# Reshaping a nanobody against a Paenibacillus signal peptidase

Our target was the endoplasmic reticulum-type signal peptidase from Paenibacillus.

Target sequence: MLASKGYVDIPSHGVSMFPLIRTGNICRFEPFSAERLQAGDILLYLSDKGVLVGHRYCRQTRENGRTLFICKGDSQDYDDPPLTSEQLLGRLVSIRKGRVELRADGLLLAGWGKIIIRLPLLSTGIHWYLRAARKLRGMKAVT

Starting nanobody, with both chains numbered sequentially: DVQLQASGGGSVQAGGSLRLSCVASQNIDSFILMGWYRQVPGSQRERVALILYDWLLYAGSVEGRFTISRDNAKNSIYLQMNNLKPEDSAVYYCRANRGSSYWGQGTQVTVSS

Backbone model:
């Protein structure tokens, strides 16, 4: 898909892209060319259930002559269901955190993207950290 | 469930225009994504034009010739197709998303040389 020259800003919800993308961050997506996708890019896509998802692109695969795209949340230790090209809508170019804007091609975000896709146990560690943090807050609220 | 009714297809000479309409059976204010797809027999369905929030997305082959729009009061989306070419001939489908994805039936567009 080629957009005519626009972008879309989407507020992030949830923790699937923790720690870099957190609830309330504003994620800017732009049109992209599939030929220029790189592992570690963050894609906006429409899931089979009709939900907008912003997850990290890991790799391509082929099934029955069709190209499929594999994405994953940074805090998850499993891949998303494979995506067709028609489900892909945009590519992240920046994250706004209040008054601070981080560019996707900057050293911090680009570096993290390459690390997180190469070290799957890091996603597992983030997952367990978030579960522990939720349990601690739940215990404190109850007492 | 939401039902989508597509219409406005037909035959036209190259260089001509057509306007496709898609009427939803329910209010479309809550739909985040709506748009038009097309399919030629033997090929995969391709995206033509989408509305995502306030973002308009067009296939490169139709940019500048097609215009997508919505009218929430009429529960409708439209595709104005100008300067039609033979390669635009296809079955056109409308789509809308709200928690689930809904598709209209196709409407045939045929462009003669």
């Amino acid at each position: 898909m080629l957009a005519s020259k626009g972008y879309v800003d989407i507020p992030s919800h949830g923790v699937s892209m923790f720690p870099l993308i957190r609830t309330g961050n504003i994620c800017r997506f732009e049109p992209f060319s599939a030929e220029r996708l790189q592992a570690g890019d963050i894609l906006l896509y429409l899931s089979d259930k009709g939900v907008l998802v912003g997850h990290r692109y890991c790799r391509q695969t082929r099934e029955n002559g069709r190209t499929l795209f594999i994405c994953k949340g940074d805090s998850q230790d499993y891949d998303d269901p494979p995506l067709t090209s028609e489900q892909l809508l945009g590519r992240l170019v920046s994250i706004r955190k209040g008054r601070v804007e981080l560019r996707a091609d900057g050293l911090l975000l680009a570096g993290w993207g390459k690390i997180i896709i190469r070290l799957p146990l890091l996603s597992t560690g983030i997952h367990w950290y978030l579960r522990a943090a939720r349990k601690l807050r739940g215990m404190k609220a109850v007492t | 469930d939401v039902q989508l009714q597509a219409s406005g297809g037909g035959s036209v000479q190259a260089g001509g225009s057509l306007r496709l309409s898609c009427v939803a059976s329910q209010n479309i204010d809550s739909f985040i994504l709506m748009g038009w797809y097309r399919q030629v027999p033997g090929s995969q369905r391709e995206r033509v034009a989408l509305i995502l929030y306030d973002w308009l997305l067009y296939a490169g082959s139709v940019e500048g010739r097609f215009t997508i729009s919505r009218d929430n009061a009429k529960n409708s989306i439209y595709l104005q197709m100008n300067n039609l070419k033979p390669e635009d001939s296809a079955v056109y489908y409308c789509r809308a998303n709200r928690g689930s994805s809904y598709w209209g039936q196709g409407t045939q567009v045929t462009v003669s040389s």

All structures and outcomes here were predicted by computation, and none was measured in an experiment.

## G99T

We began in CDR3 with G99T, which was computed to be neutral, so the starting nanobody remained the running best. The glycine had only grazed the target's K49 and G50, and threonine found no lasting partner, while binder W55 lost its packing on target G6. The added side chain apparently offered nothing useful.

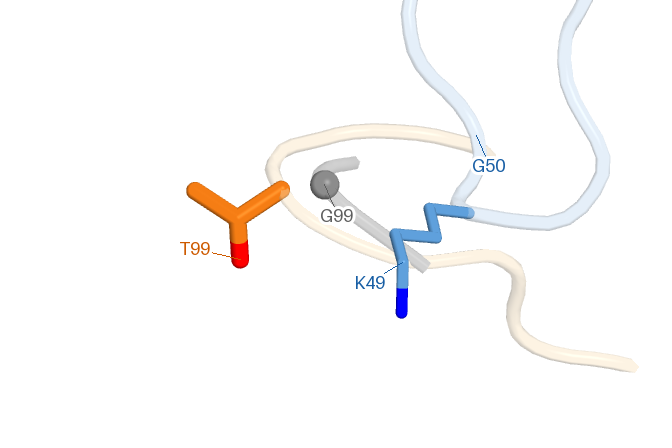
G99T beside target K49 and G50, with the old side chain in gray, the new one in orange and target residues in blue. Each close-up shows one of several predicted models, with close polar atoms joined by dashes; only those that persist from model to model count as bonds in the text.

## L52V, L57V and Y58W

In CDR2, the combination of L52V, L57V and Y58W was disfavored by the calculation and set aside. Binder L52 had rested on the target's own L52, binder L57 had brushed target L89, and Y58 had had no regular partner. The new design could not be placed reliably on the target. Shortening the leucines may have cost hydrophobic reach, but we could not separate that from adding tryptophan.

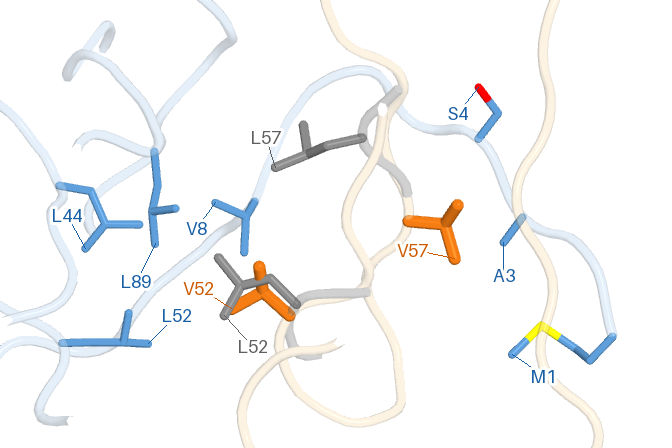
L52V and L57V, with target residues including V8, L52 and L89.

## A59F

A59F, also in CDR2, was computed to be favorable and became the running best. Curiously, neither alanine nor phenylalanine held a steady contact with the target here. The gain appeared in the binder's framework, where R47 formed a salt bridge with target E86 and hydrogen-bonded to it through its own backbone. The ring may have helped indirectly, though the contacts did not show how.

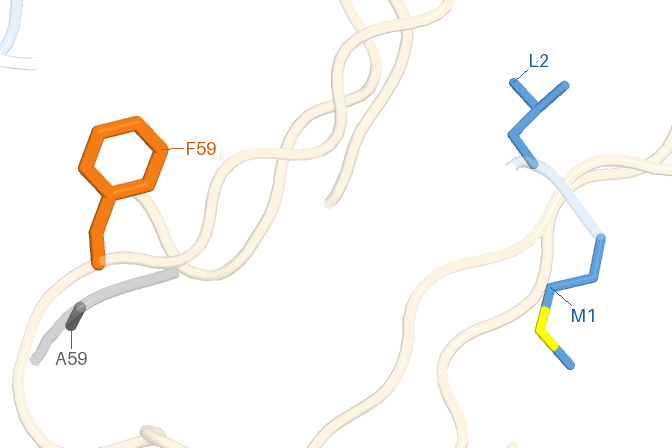
A59F with target M1 and L2.

## N97A

The calculation favored N97A in CDR3, and it was carried forward alongside F59. The asparagine had hydrogen-bonded to the backbone of target G50, whereas alanine simply packed against that residue. Why might giving up a hydrogen bond help? Glycine allows a close approach, and a methyl group plausibly fitted there without the cost of stripping water from an amide.

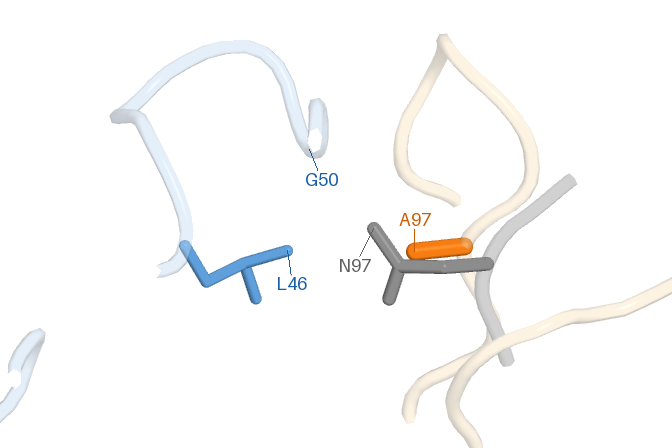
N97A with target L46 and G50.

## I32W

Moving to CDR1, I32W was computed to be unfavorable and was dropped. Isoleucine had leaned on target L52, and tryptophan kept that partner while spreading across target L46, G50 and V51. So a broader footprint did not make a better design. The contacts alone did not explain this, although the rigid ring may have been awkward to accommodate.

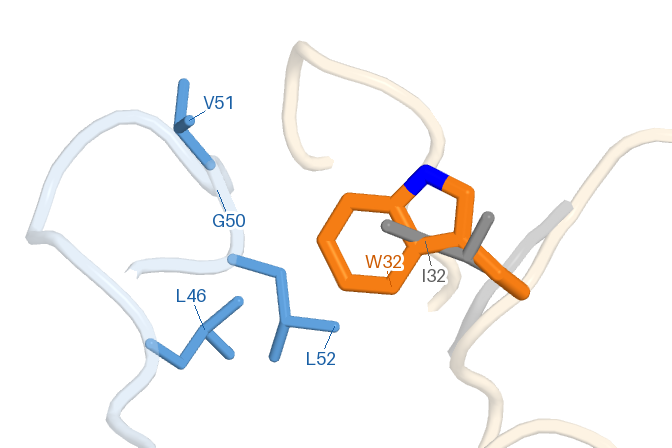
I32W with target L46, G50, V51 and L52.

## L33I, L56I and L57F

Next came L33I in CDR1 with L56I and L57F in CDR2, a design strongly disfavored by the calculation and not kept. In the running best, binder L33 lay against target L46, L56 packed on target S4 and hydrogen-bonded to it through the main chain, and L57 covered target M1 and A3. After the substitutions, no dependable binding arrangement emerged. All the replacements were hydrophobic, which suggested that shape mattered at one or more of these positions.

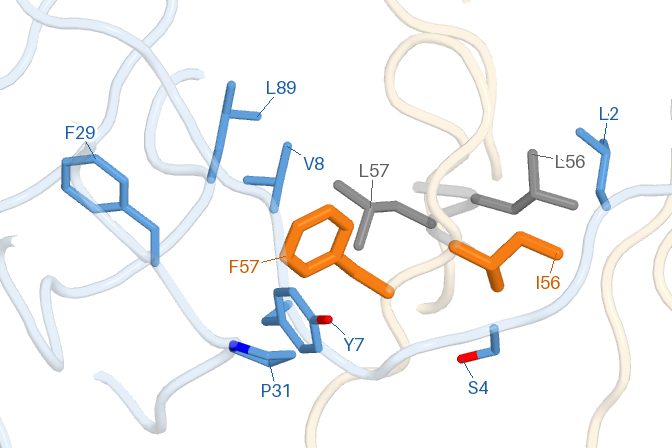
L57F and L56I, with target residues including L2, S4, P31 and L89.

## Y53N, W55F and Y58M

Together, the CDR2 substitutions Y53N, W55F and Y58M were computed to be highly unfavorable, leaving the running best in place. Y53 had packed on target I10, but asparagine merely skimmed target L52. W55 had spanned target A3, K5, Y7, V8, E30 and P31 and hydrogen-bonded to the K5 backbone. Phenylalanine, smaller and lacking the ring NH, retained only Y7 and V8. At position 58, a main-chain hydrogen bond with target L2 gave way to a faint touch on P31.

The whole nanobody shifted. Its Y37 and Q44 reached target E86 and T67, respectively, while L33 left target L46 and R47 lost hydrogen bonds to target S85 and E86. The lost aromatic surface probably mattered, but no single substitution could take the blame.

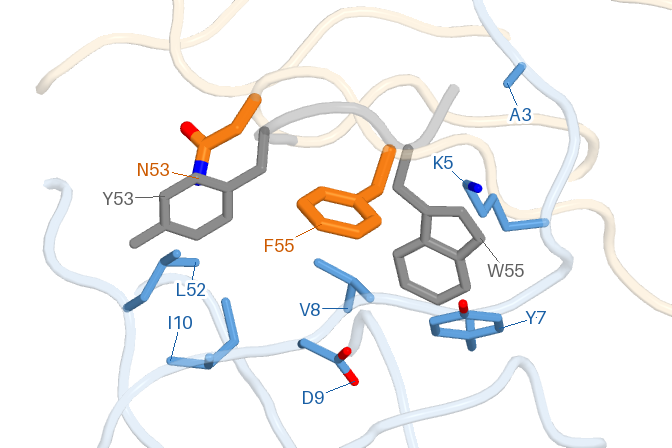
W55F and Y53N, with target residues including K5, Y7, V8, I10 and L52.

## I32M

Back in CDR1, I32M made little difference to the calculation, and isoleucine stayed. Methionine did not maintain the packing on target L52, so that contact seemed dispensable. Set beside I32W, this suggested that position 32 tolerated a flexible chain more readily than a bulky ring.

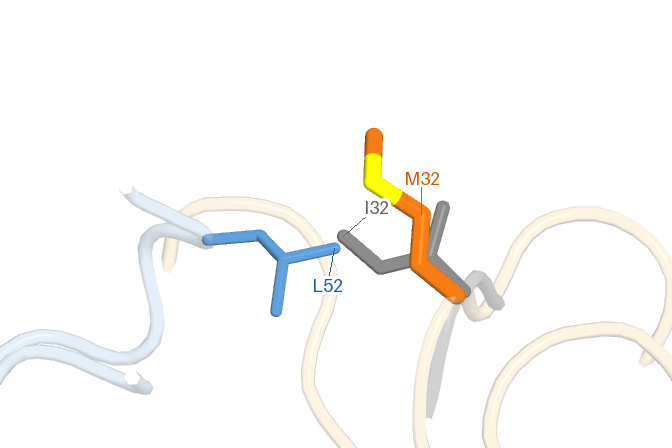
I32M with target L52.

## Y53L

On its own, Y53L in CDR2 was heavily disfavored by the calculation and discarded. Where tyrosine had sat against target I10, leucine made only glancing contact with V8, D9 and I10. Binder L52 picked up target V8, but W55 lost target A3, and R47 lost its salt bridge and a hydrogen bond to target E86. The tyrosine therefore seemed to help seat the wider interface in a way that a shorter aliphatic group could not.

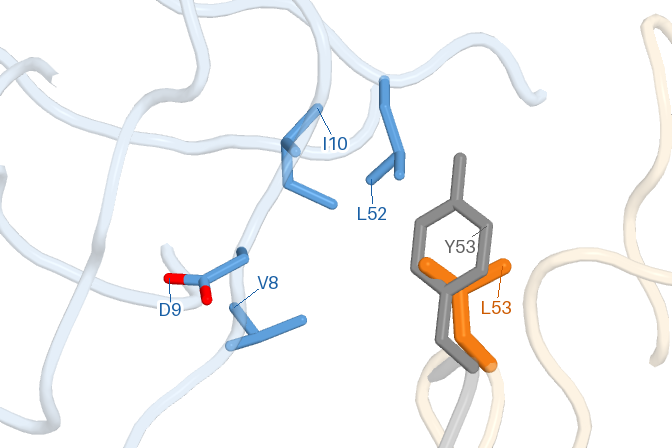
Y53L with target V8, D9, I10 and L52.

## D54A

One position along, D54A was computed to be unfavorable, so aspartate was retained. It had formed a salt bridge with target K5, and alanine put nothing in its place. Binder W55 also lost packing on target A3 and K5, and L56 lost a hydrogen bond to target S4. New packing of W55 on target G6 and binder E63 on target A3 evidently did not compensate.

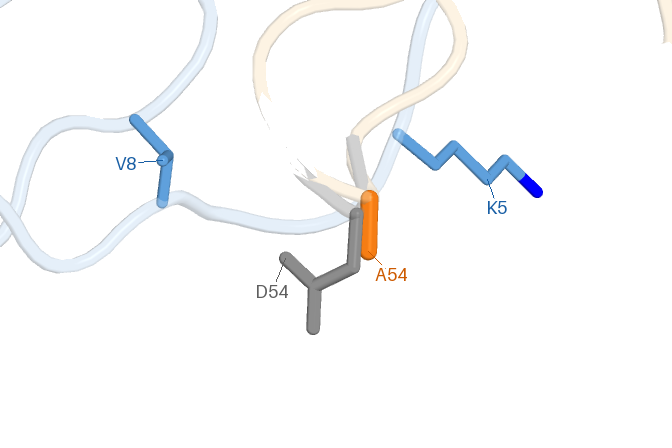
D54A with target K5 and V8.

## D54Q

What about glutamine at the same site? D54Q was also disfavored by the calculation and left behind. Again the salt bridge to target K5 vanished, and again binder W55 stopped packing on target A3 and K5. Since both a small nonpolar residue and a neutral polar one fell short, the likeliest reading was that the negative charge mattered, perhaps by holding the lysine beside the tryptophan.

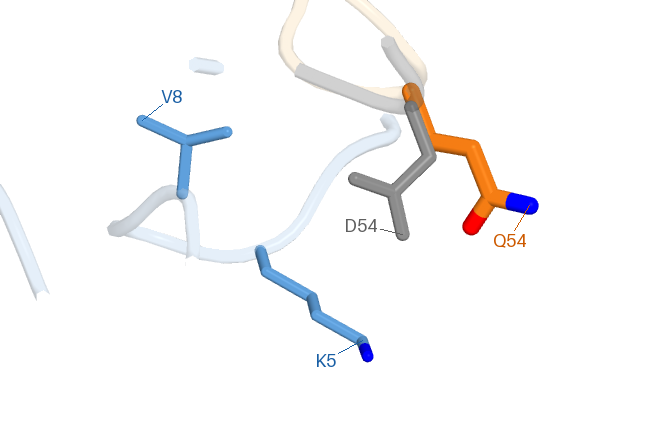
D54Q with target K5 and V8.

## Y58L, R95Y and S101N

A design joining Y58L in CDR2 to R95Y and S101N in CDR3 was favored by the calculation and became the running best. L58 preserved the main-chain hydrogen bond with target L2 and added packing against it. R95 had hovered at the edge of target L46, S47, D48 and G50, whereas tyrosine settled onto L46, a natural partner for an aromatic face.

N101 exchanged the serine's main-chain pairing with target K49 for hydrogen bonds to the backbones of D48 and G50. In the framework, binder E63 gained a hydrogen bond to the backbone of target M1. Each substitution made chemical sense, but the credit belonged to the group.

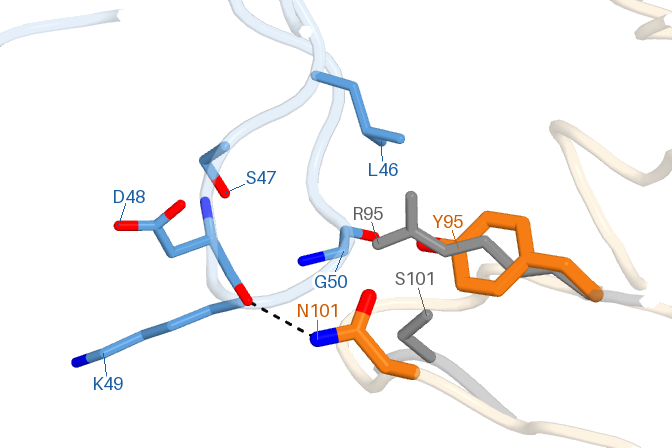
S101N and R95Y with target L46, S47, D48, K49 and G50.

## L57I, F59E and Y95I

L57I and F59E in CDR2, combined with Y95I in CDR3, were computed to be very unfavorable, and none was kept. Position 57 let go of target M1 and A3, position 59 lost the packing on M1 that phenylalanine had by now acquired, and I95 scarcely reached target L46. Binder R47 lost contacts with target S85 and E86, although Y37 engaged E86 and I32 found target V51. A charge beside methionine and shorter reach toward L46 were both plausible costs.

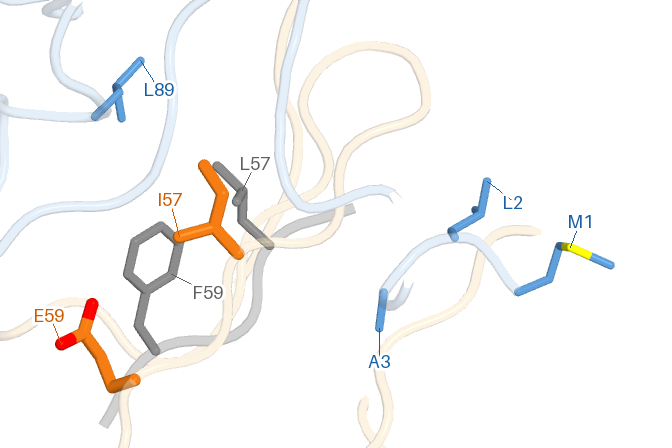
L57I and F59E with target M1, L2, A3 and L89.

## L57A, L58P and F59L

The calculation strongly disfavored the consecutive CDR2 substitutions L57A, L58P and F59L, and the running best stood. This stretch had gripped target M1, L2 and A3. Now A57 just brushed target L89, P58 packed on target P31, and L59 had no consistent partner. Binder L52 gained target V8, but R47 and W55 both lost contacts. Proline has no backbone NH and restricts the chain, so it may have broken the pairing with L2, though it was not tested alone.

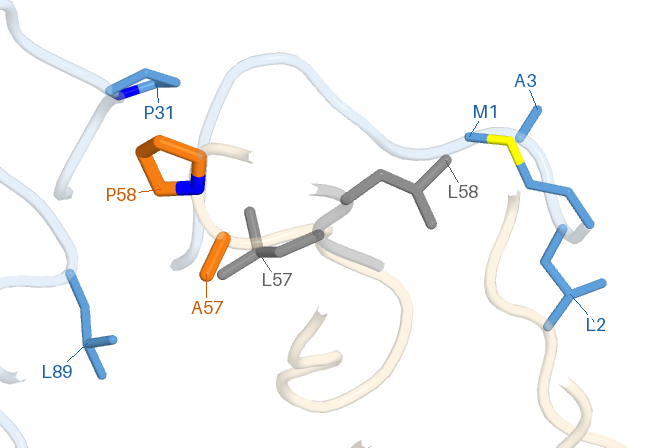
L57A and L58P with target M1, L2, A3, P31 and L89.

## F59A

F59A restored the original CDR2 residue and was computed to be unfavorable, so phenylalanine stayed. Removing the ring removed its packing on target M1. Binder R47 also loosened its hold on target S85 and E86, and W55 lost target A3 while gaining L89. Binder L52 and Y53 picked up target V8. In both directions, then, changing position 59 affected R47, which suggested that the ring influenced how the nanobody sat.

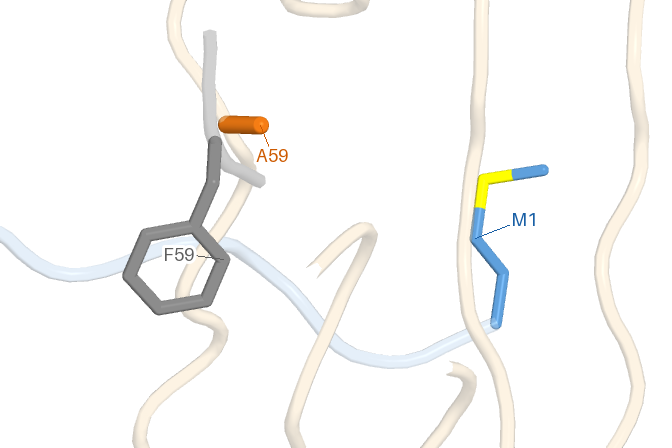
F59A with target M1.

## I32T, L57T and G99N

With one substitution in each CDR, the design carrying I32T, L57T and G99N was sharply disfavored by the calculation and not adopted. Previously, I32 had packed on target L52, L57 had covered target M1 and A3, and G99 had paired with the backbone of target G50. The new complex was too uncertain for its contacts to be read. Added polarity at hydrophobic sites or the loss of glycine's flexibility could have contributed.

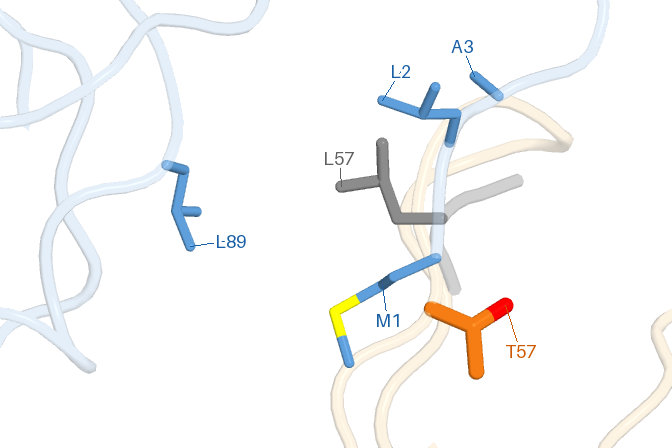
L57T with target M1, L2, A3 and L89.

## G99V

In CDR3, G99V was computed to be unfavorable, and glycine remained. Its main-chain hydrogen bond with target G50 gave way to marginal contact with K49 and V51, and neighboring binder S100 lost its backbone pairing with target K49. Recall that threonine, similarly branched, had been neutral before this pairing appeared. Glycine seemed to matter once the loop lay closely against the target.

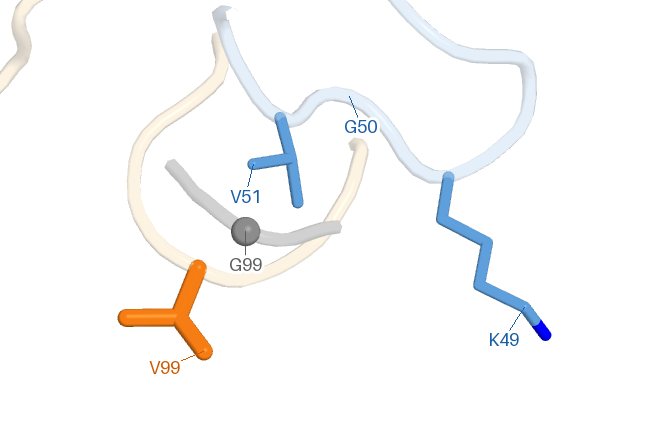
G99V with target K49, G50 and V51.

## A59F, N97A, Y58L, R95Y and S101N together

The best design overall carried A59F, N97A, Y58L, R95Y and S101N. It was computed to be far more favorable than the starting nanobody, and its interface was predicted with confidence.

Final sequence: DVQLQASGGGSVQAGGSLRLSCVASQNIDSFILMGWYRQVPGSQRERVALILYDWLLLFGSVEGRFTISRDNAKNSIYLQMNNLKPEDSAVYYCYAARGSNYWGQGTQVTVSS

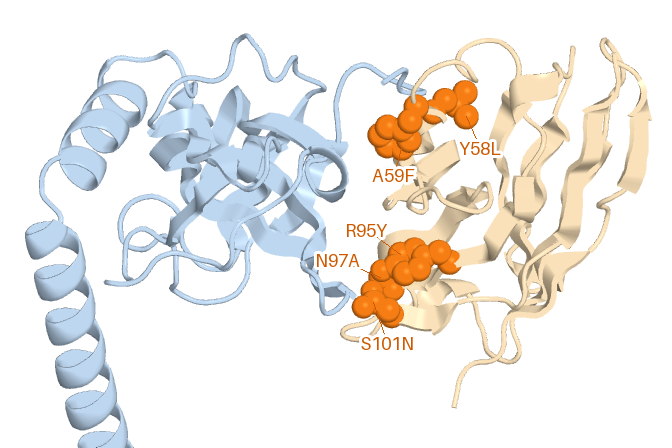
The whole final complex, with the target in pale blue, the binder in pale orange and the side chains that differ from the start as orange spheres.

So what did this target want from a binder? The predictions favored a CDR2 laid along the target's N-terminal segment. Single substitutions supported tyrosine at 53 against target I10, a negative charge at 54 facing target K5, and phenylalanine at 59 on target M1. The broad ring of W55 and the leucines at 56 to 58 added packing and backbone hydrogen bonds, although these were changed only in combinations.

In CDR3, the predictions favored small residues beside target G50, namely alanine at 97 and glycine at 99. Tyrosine at 95, which joined binder L33 on target L46, and asparagine at 101, which bonded to the target backbone, were favored as a group with L58. Framework R47 was never substituted, but its hold around target E86 grew with A59F and receded in several disfavored designs.

The predictions argued against a bulky ring at 32, leucine at 53, a neutral residue at 54, alanine at 59, and valine at 99 once that loop was paired. Every combination that replaced L57 also fared poorly. Above all, they favored side chains that fitted closely while leaving the backbone pairing and salt bridges intact.